Designing a Minibinder Against a Bacterial HEPN Domain-Containing Protein

The target was a HEPN domain-containing protein from bacteria, and the binder was a minibinder of 80 residues. The site posed a mixed chemical problem. An exposed strand offered its backbone for pairing with a strand of the binder, but the surface around it was uneven: greasy side chains, a glycine with no side chain to grip, a polar loop, and an arginine carrying positive charge at one edge. A binder had to satisfy all of these at once. Structures and outcomes alike were computed, so every change in binding described here is a prediction and not a measurement.

Target sequence: MPRIVSPSAAESFLFAAQGLFDGAEALEAPSSRQPLACAFLSAQALECTLKAFLSHSGMDQRQLKSIGHNLEKLWTQAASAGLVVSEHPPHWCSMLNSAHDKPYYYRYPMGLNGMVFPPLGSVISGLKNVLIQVNTVVRGEA

Starting binder sequence: VVIAAGEDDDFELEVRELADGETAMVIIRDRETGTTFVFPVPREDIDFPELKIPPADPEQAARAKEALRKFADKIREALQ

Backbone model:
């Protein structure tokens, strides 16, 4: 019988990230034409992915909470902590962050005439690459 | 439901009617960059003289205005 162990915070974030990414990837297809839902799930998946890495690297829940939903800060701190990604957030990350972080336009779009989404193919490809790297690090497959 | 579609060299247009019958979703994809603009538009009015589209820089805002101008007649015709 396999031993059941409570997941670490990093493993919990990674579990959430994988499920959110799978949803975002399914919604990226041209036949779906759901750019808001794809972007929303992608932003959530990226947040969880980067928090998984930072938690694995020693950041506690209080520190993660203080960063909140700031995808650009999560990205730069993950890169600084050794994640093999660009030092600066790519354009698609910055675009997601502008609506994902304060004032949270993906959930509270009041006062807007519309929204602009990054190229979703680039989002999915970039996010998949980050997720694969973090999964390798967190699960000890390096 | 899709109530109009179109394209030119620069953009792809799709107009969907939402379930309330009072709002259309105007979806425009920039063919060069892959960037997507989405505008929920009341059926009676598509004039956006001041665009508030986060996250957008001035270049993206100008592209959005260009796309709306190019397809304005098709959008209005679809919305009646």
């Amino acid at each position: 019988m396999p031993r059941i162990v409570s997941p670490s915070a990093a493993e919990s974030f990674l579990f959430a990230a994988q499920g959110l990414f799978d949803g975002a990837e399914a919604l990226e297809a041209p036949s779906s034409r759901q750019p808001l839902a794809c972007a929303f799930l992608s932003a959530q998946a990226l947040e969880c992915t980067l928090k998984a890495f930072l938690s694995h690297s020693g950041m506690d829940q209080r520190q993660l909470k203080s960063i909140g939903h700031n995808l650009e800060k999560l990205w730069t701190q993950a890169a600084s902590a050794g994640l093999v990604v660009s030092e600066h957030p790519p354009h698609w990350c910055s675009m997601l962050n502008s609506a994902h972080d304060k004032p949270y336009y993906y959930r509270y779009p009041m006062g807007l005439n519309g929204m602009v989404f990054p190229p979703l193919g680039s989002v999915i490809s970039g996010l998949k690459n980050v997720l694969i790297q973090v999964n390798t690090v967190v699960r000890g497959e390096a | 439901v899709v109530i109009a579609a179109g394209e030119d060299d620069d953009f792809e247009l799709e107009v969907r009617e939402l379930a309330d019958g009072e709002t259309a979703m105007v979806i425009i994809r920039d063919r060069e960059t892959g960037t997507t603009f989405v505008f929920p538009v009341p059926r009676e009015d598509i004039d956006f003289p001041e665009l508030k589209i986060p996250p957008a820089d001035p270049e993206q805002a100008a592209r959005a205005k260009e796309a709306l101008r190019k397809f304005a007649d098709k959008i209005r015709e679809a919305l009646q």

In the starting model, the binder's fourth strand lay along the target strand, with Thr36 and Val38 pairing backbone to backbone with the target's Phe117 and Met115. Binder Phe37 covered target Val116. A binder loop followed, in which Lys52 hydrogen-bonded through its backbone to target Asn113, Ile53 touched Gly114 and Val116, and Pro54 rested on Tyr105 and Leu112. On the second strand, binder Glu14 formed a salt bridge with target Arg33, while binder Arg16 sat beside that same arginine. Each variant below was compared with the parent sequence, meaning the best design up to that point.

With E14R/I53L in place, binding to the target was predicted to be about the same as for the parent sequence, which was kept. On strand 2, Arg14 gave up the salt bridge with target Arg33 and put like charge beside it, though it still touched that residue. In the loop, Leu53 kept Gly114 and Val116 and added Met115. A small gain there may have offset the lost charge pairing, but the two mutations were not separated.

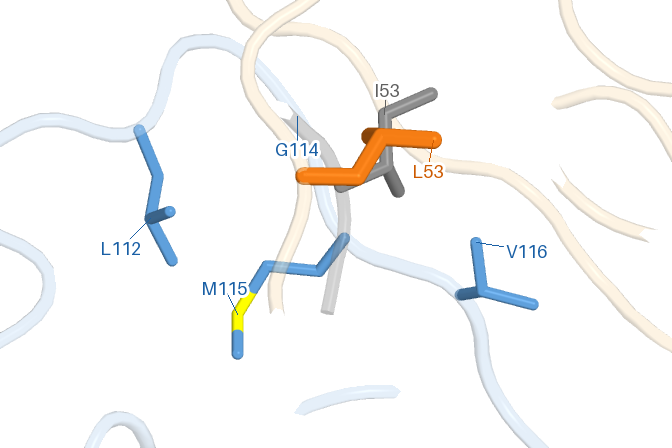
Close-up of I53L, with the old side chain gray, the new one orange, and target residues Leu112, Gly114, Met115 and Val116 blue. The close-ups each come from a single predicted structure, whose polar contacts are dashed; the text follows the consensus of the predictions, so the two can differ.

Per the model, F37L/P54Y probably did not alter affinity for the target, and the parent sequence stayed. Leu37, on strand 4, still covered target Val116. In the loop, Tyr54 kept Tyr105 and Leu112, reached Ser98 and Ala99, and hydrogen-bonded to the backbone of Ser98. These extra contacts brought no predicted benefit, perhaps because contacts made by binder Phe39 and Pro55 were lost.

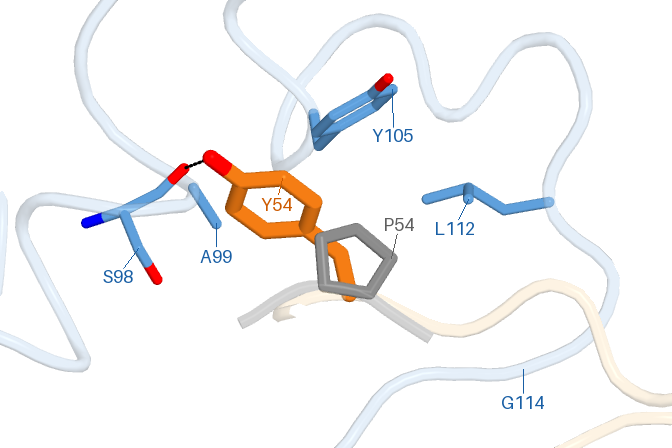
Close-up of P54Y with target residues Ser98, Ala99, Tyr105, Leu112 and Gly114.

The short version for F37Y/P55T: predicted better binding, so both mutations were carried forward. Tyr37 covered target Val116 just as Phe37 had, while Thr55, in the loop, lost the contact Pro55 had made with Ser98. The listed contacts do not explain the gain, and it cannot be assigned to either mutation.

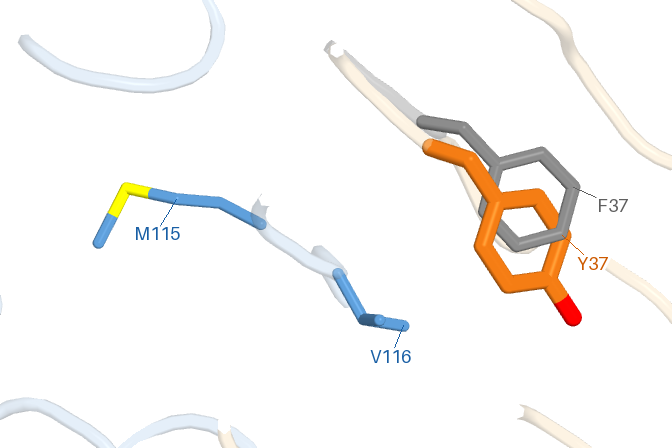
Close-up of F37Y with target residues Met115 and Val116.

The F39A/F48W/L51I substitution was predicted to reduce affinity for the target, and it was dropped. In the parent sequence, Phe39 on strand 4 touched target Gly114, Phe48 in the loop touched Asn113, and Leu51 came only marginally near Asn113. The model did not place the new side chains reliably, so their contacts cannot be compared. Removing the bulk of Phe39 may have contributed, but three mutations changed together.

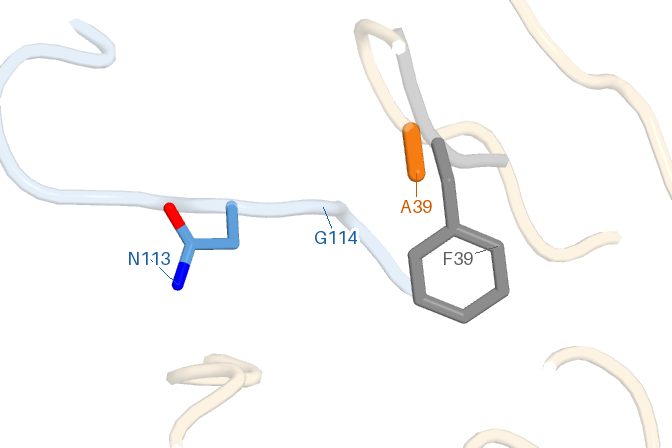
Close-up of F39A with target residues Asn113 and Gly114.

With T36A/E50Q in place, binding to the target was predicted to be far weaker than for the parent sequence, which was retained. Thr36 had paired with the backbone of target Phe117 and touched its side chain. Glu50, in the loop, had hydrogen-bonded to Asn113 through its own backbone. Neither replacement was placed with confidence. Alanine offers less side chain to cover Phe117, which may be part of the reason.

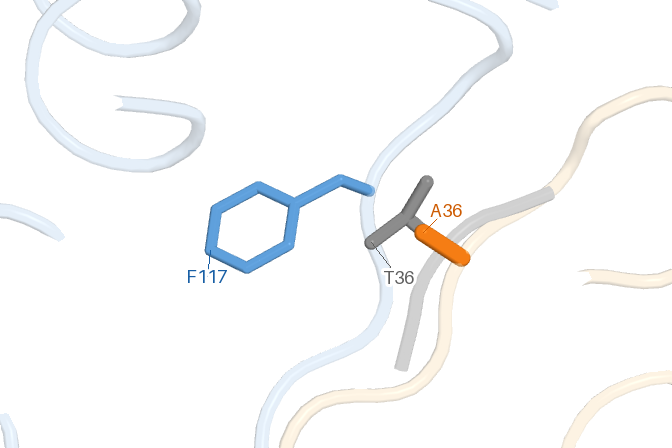
Close-up of T36A with target residue Phe117.

Per the model, Y37W/K52R probably did not alter affinity for the target, and the parent sequence stood. Trp37 still covered target Val116. Arg52 kept the backbone hydrogen bonds to Asn113, and its side chain bonded to the backbone of Gly111 in place of the looser contacts Lys52 had made with Gly111 and Leu112. Both swaps kept the general character of the side chain, aromatic in one case and positive in the other, which fits the flat result.

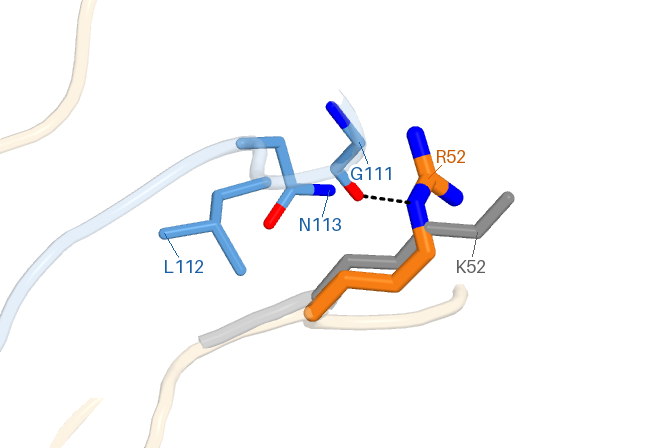
Close-up of K52R with target residues Gly111, Leu112 and Asn113.

The short version for R16E/T35I/P54K: predicted to make no real difference, so nothing was carried forward. Glu16, on strand 2, lost Arg16's contact with target Arg33. Ile35, on strand 4, settled against Met95 and Pro119, where Thr35 had made only marginal contact. Lys54 kept Tyr105 and Leu112, gained Ser98 and lost Met115. Gains and losses may have cancelled.

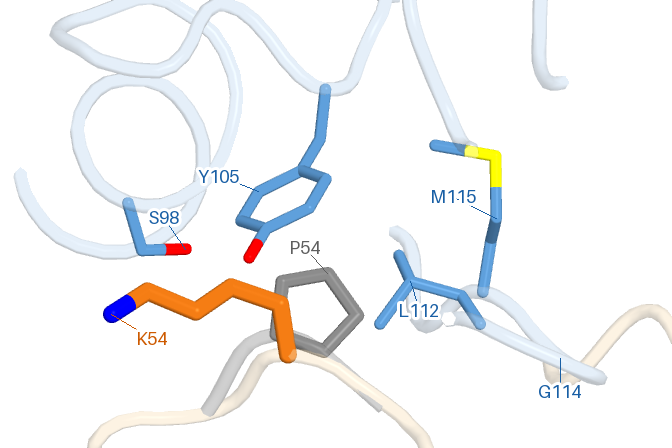
Close-up of P54K with target residues Ser98, Tyr105, Leu112, Gly114 and Met115.

The P40L/I53M substitution was predicted to enhance affinity for the target, and it became part of the parent sequence. At the end of strand 4, Leu40 formed a backbone pairing with target Asn113 that Pro40 had not made. Met53 touched Gly114, Met115 and Val116, where Ile53 had reached only Gly114. Proline lacks the backbone N–H that leucine has, which may account for the new pairing, though the share of each mutation is unknown.

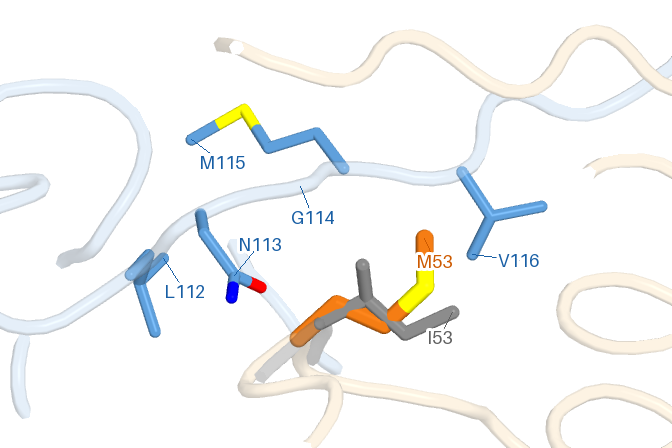
Close-up of I53M with target residues Leu112, Asn113, Gly114, Met115 and Val116.

With T36I/F39V/K52I in place, binding to the target was predicted to be stronger than for the parent sequence, and all three mutations were kept. Ile36 held the backbone pairing with target Phe117 and added contact with Pro35 and Leu120. Ile52 kept its backbone bonds and now lay against Leu112 and Asn113. Val39 made only marginal contact, as Phe39 had. Greasy side chains at 36 and 52 probably suited their greasy neighbors better, but the three were not tested apart.

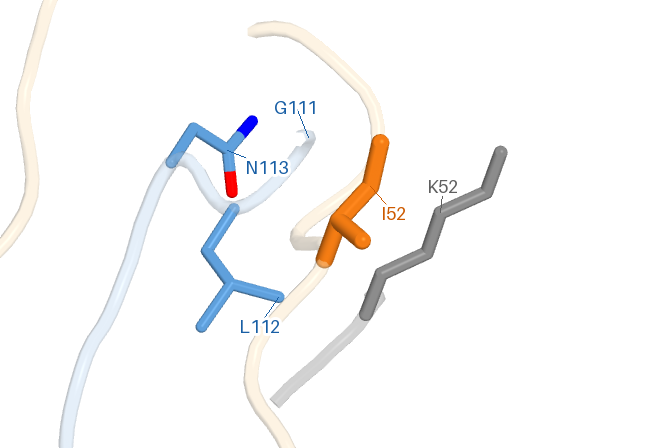
Close-up of K52I with target residues Gly111, Leu112 and Asn113.

Per the model, E14Q/V39A/I52Q probably lowered affinity for the target by a large margin, and it was rejected. Gln14 lost the salt bridge with target Arg33 and nearly all contact with it. Gln52 still touched Leu112 but no longer lay against Asn113, and it lost a backbone bond to Gly114. Ala39 made the same marginal contacts as Val39. A polar side chain at 52 may have suited Leu112 less well, though the blame is shared among three mutations.

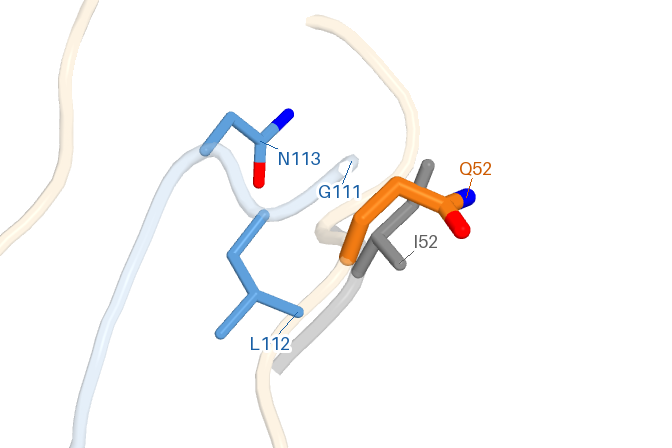
Close-up of I52Q with target residues Gly111, Leu112 and Asn113.

The short version for Y37A/L51I: predicted worse binding, and the parent sequence remained. Ala37 was left with only slight contact with target Met115 and Val116, where Tyr37 had covered Val116. Ile51 stayed at the margin near Asn113. Alanine is probably too small to cover Val116, although L51I may also have played a part.

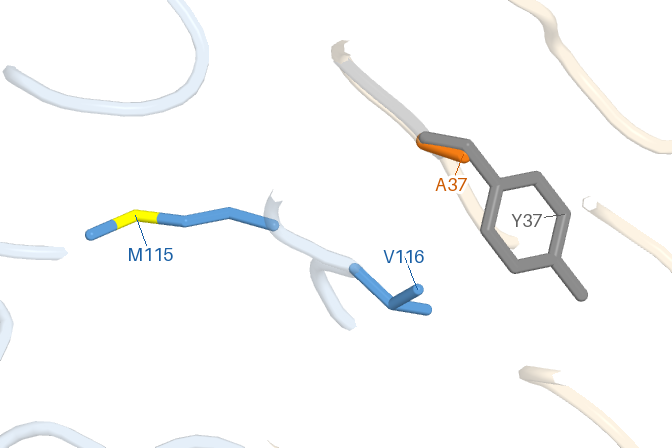
Close-up of Y37A with target residues Met115 and Val116.

The T35E/L40F/Q60K substitution was predicted to reduce affinity for the target, and it was set aside. Glu35 gained a hydrogen bond to target His91 and contact with Met95 and Pro119. Phe40 kept the backbone pairing with Asn113 and touched it more fully, and Lys60, on helix 1, reached Val116. Contacts by binder Glu14 and Ile52 were lost elsewhere, but the overall pattern does not clearly explain the drop.

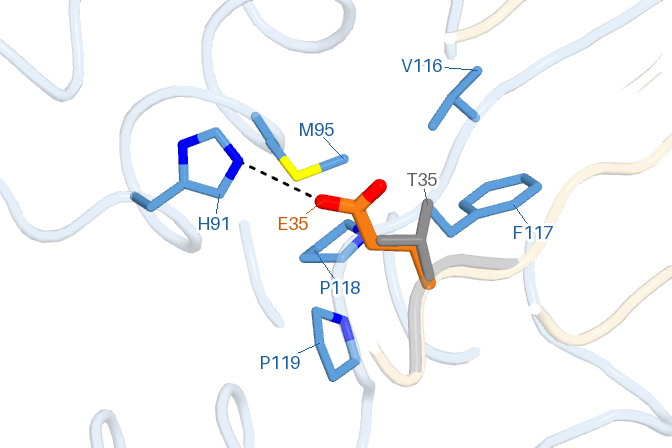
Close-up of T35E with target residues His91, Met95, Val116, Phe117, Pro118 and Pro119.

With R16D/V39Y in place, binding to the target was predicted to be far weaker than for the parent sequence, which was kept. Arg16 had hydrogen-bonded to the backbone of target Arg33 and rested against it; Asp16 made only slight contact. Aspartate is much shorter than arginine, which may explain that loss. Tyr39 showed the same marginal contacts as Val39, so its effect remains unclear.

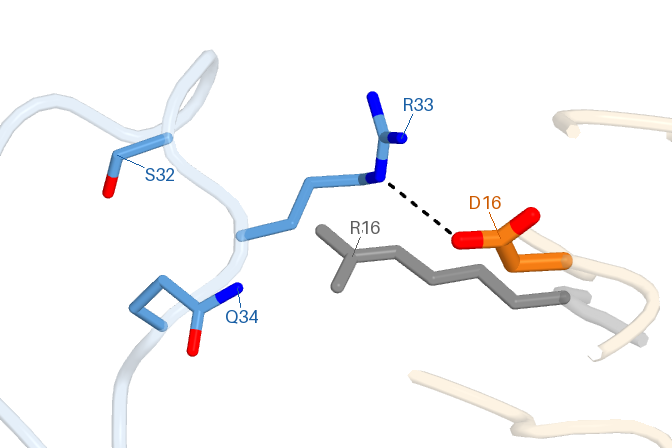
Close-up of R16D with target residues Ser32, Arg33 and Gln34.

Per the model, R16E/V38E probably lowered affinity for the target, and it was not adopted. Glu16 lost the hydrogen bond to the backbone of target Arg33. Glu38 kept its backbone pairing with Met115 and touched both Pro35 and Phe117, but it placed a charged group against greasy surface, a likely though unproven cost.

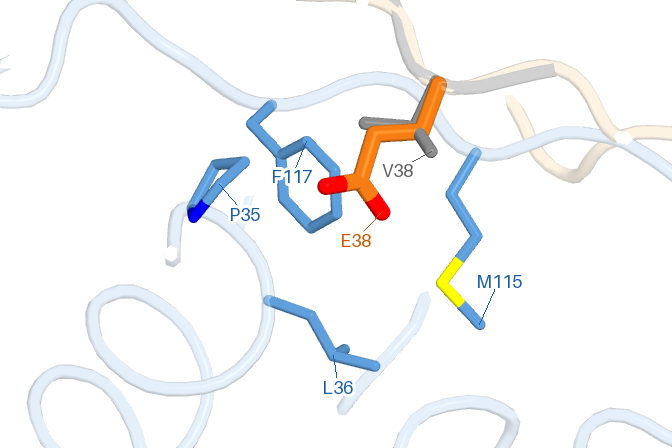
Close-up of V38E with target residues Pro35, Leu36, Met115 and Phe117.

The short version for R16K/V38L: predicted to leave binding unchanged, so the parent sequence stayed. Lys16 kept the hydrogen bond to the backbone of target Arg33, and Leu38 kept both the pairing with Met115 and the contact with Phe117. Charge was preserved at one position and greasiness at the other, which fits the result.

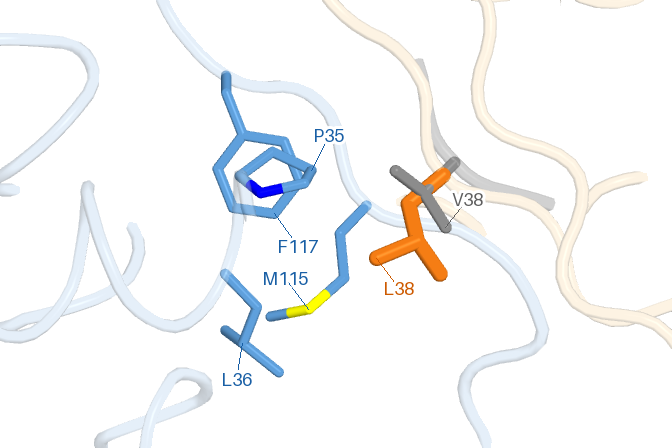
Close-up of V38L with target residues Pro35, Leu36, Met115 and Phe117.

The L40A/I52D substitution was predicted to reduce affinity for the target, and it was discarded. Ala40 kept the backbone pairing with target Asn113. Asp52 lost its contact with Leu112 and much of its backbone bonding, keeping one bond to Asn113. A charged side chain probably suited Leu112 poorly, but the smaller residue at 40 may have mattered too.

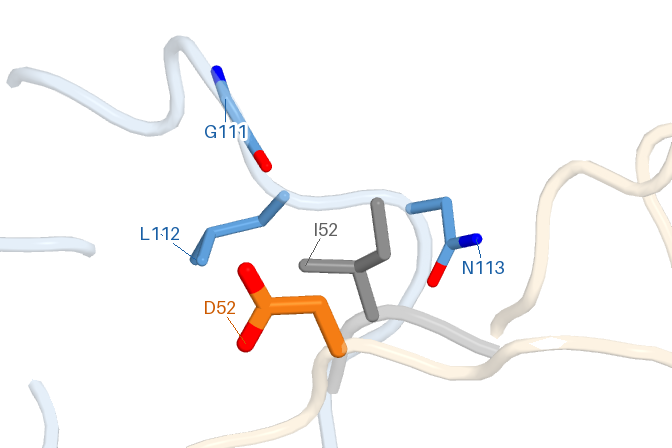
Close-up of I52D with target residues Gly111, Leu112 and Asn113.

With R16D/P54W in place, binding to the target was predicted to be weaker than for the parent sequence, which was left unchanged. Asp16 now formed a salt bridge with target Arg33, while Trp54 kept Tyr105 and Leu112 and hydrogen-bonded to the backbone of Ser98. Binder Glu14 lost its contact with Arg33, and Ile52 lost Asn113. The contacts, several of them gains, do not settle why the prediction fell.

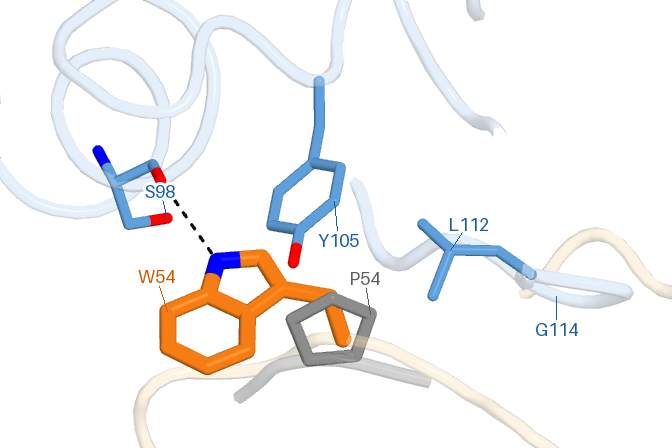
Close-up of P54W with target residues Ser98, Tyr105, Leu112 and Gly114.

The best design overall was therefore the parent sequence formed by T36I/F39V/K52I on top of the earlier accepted mutations. It was predicted to bind far better than the starting design.

Final binder sequence: VVIAAGEDDDFELEVRELADGETAMVIIRDRETGTIYVVLVPREDIDFPELIMPTADPEQAARAKEALRKFADKIREALQ

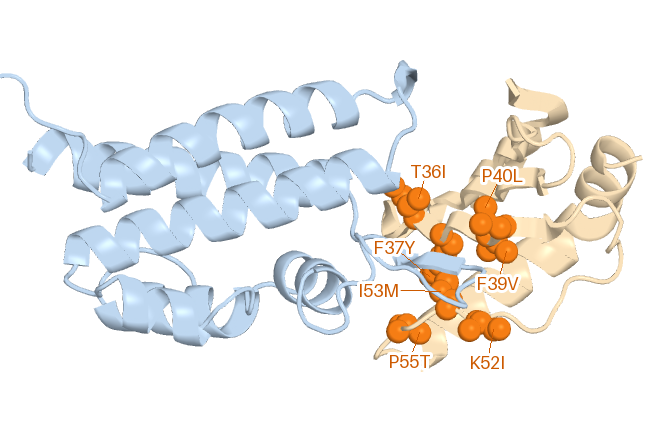
The whole final complex, with the target pale blue, the binder pale orange, and the side chains that differ from the start shown as orange spheres.

Taken together, the predictions favor a binder strand that pairs with the target's Met115 and Phe117 and carries greasy side chains at 36 and 38. Isoleucine at 36 came with a gain and alanine with a large loss; at 38, valine and leucine looked equivalent, while glutamate came with a loss. Position 37 calls for enough bulk to cover Val116: leucine and the aromatics were tolerated, alanine probably not. Position 39 is sensitive for reasons the contacts do not show, and valine is the safest choice tried. At 40, leucine did better than proline, and both alanine and phenylalanine came with losses. In the loop, the predictions favor isoleucine at 52, beside Leu112, over glutamine or aspartate, and methionine at 53, while 54 accepted several side chains without gain. Near Arg33, the predictions favor keeping Glu14 and a positive residue at 16, with some doubt: E14R and one R16E variant were neutral, but every other variant with an acid at 16 was predicted to be worse. Most of these mutations were tested in company, so each lesson is a lead to test singly.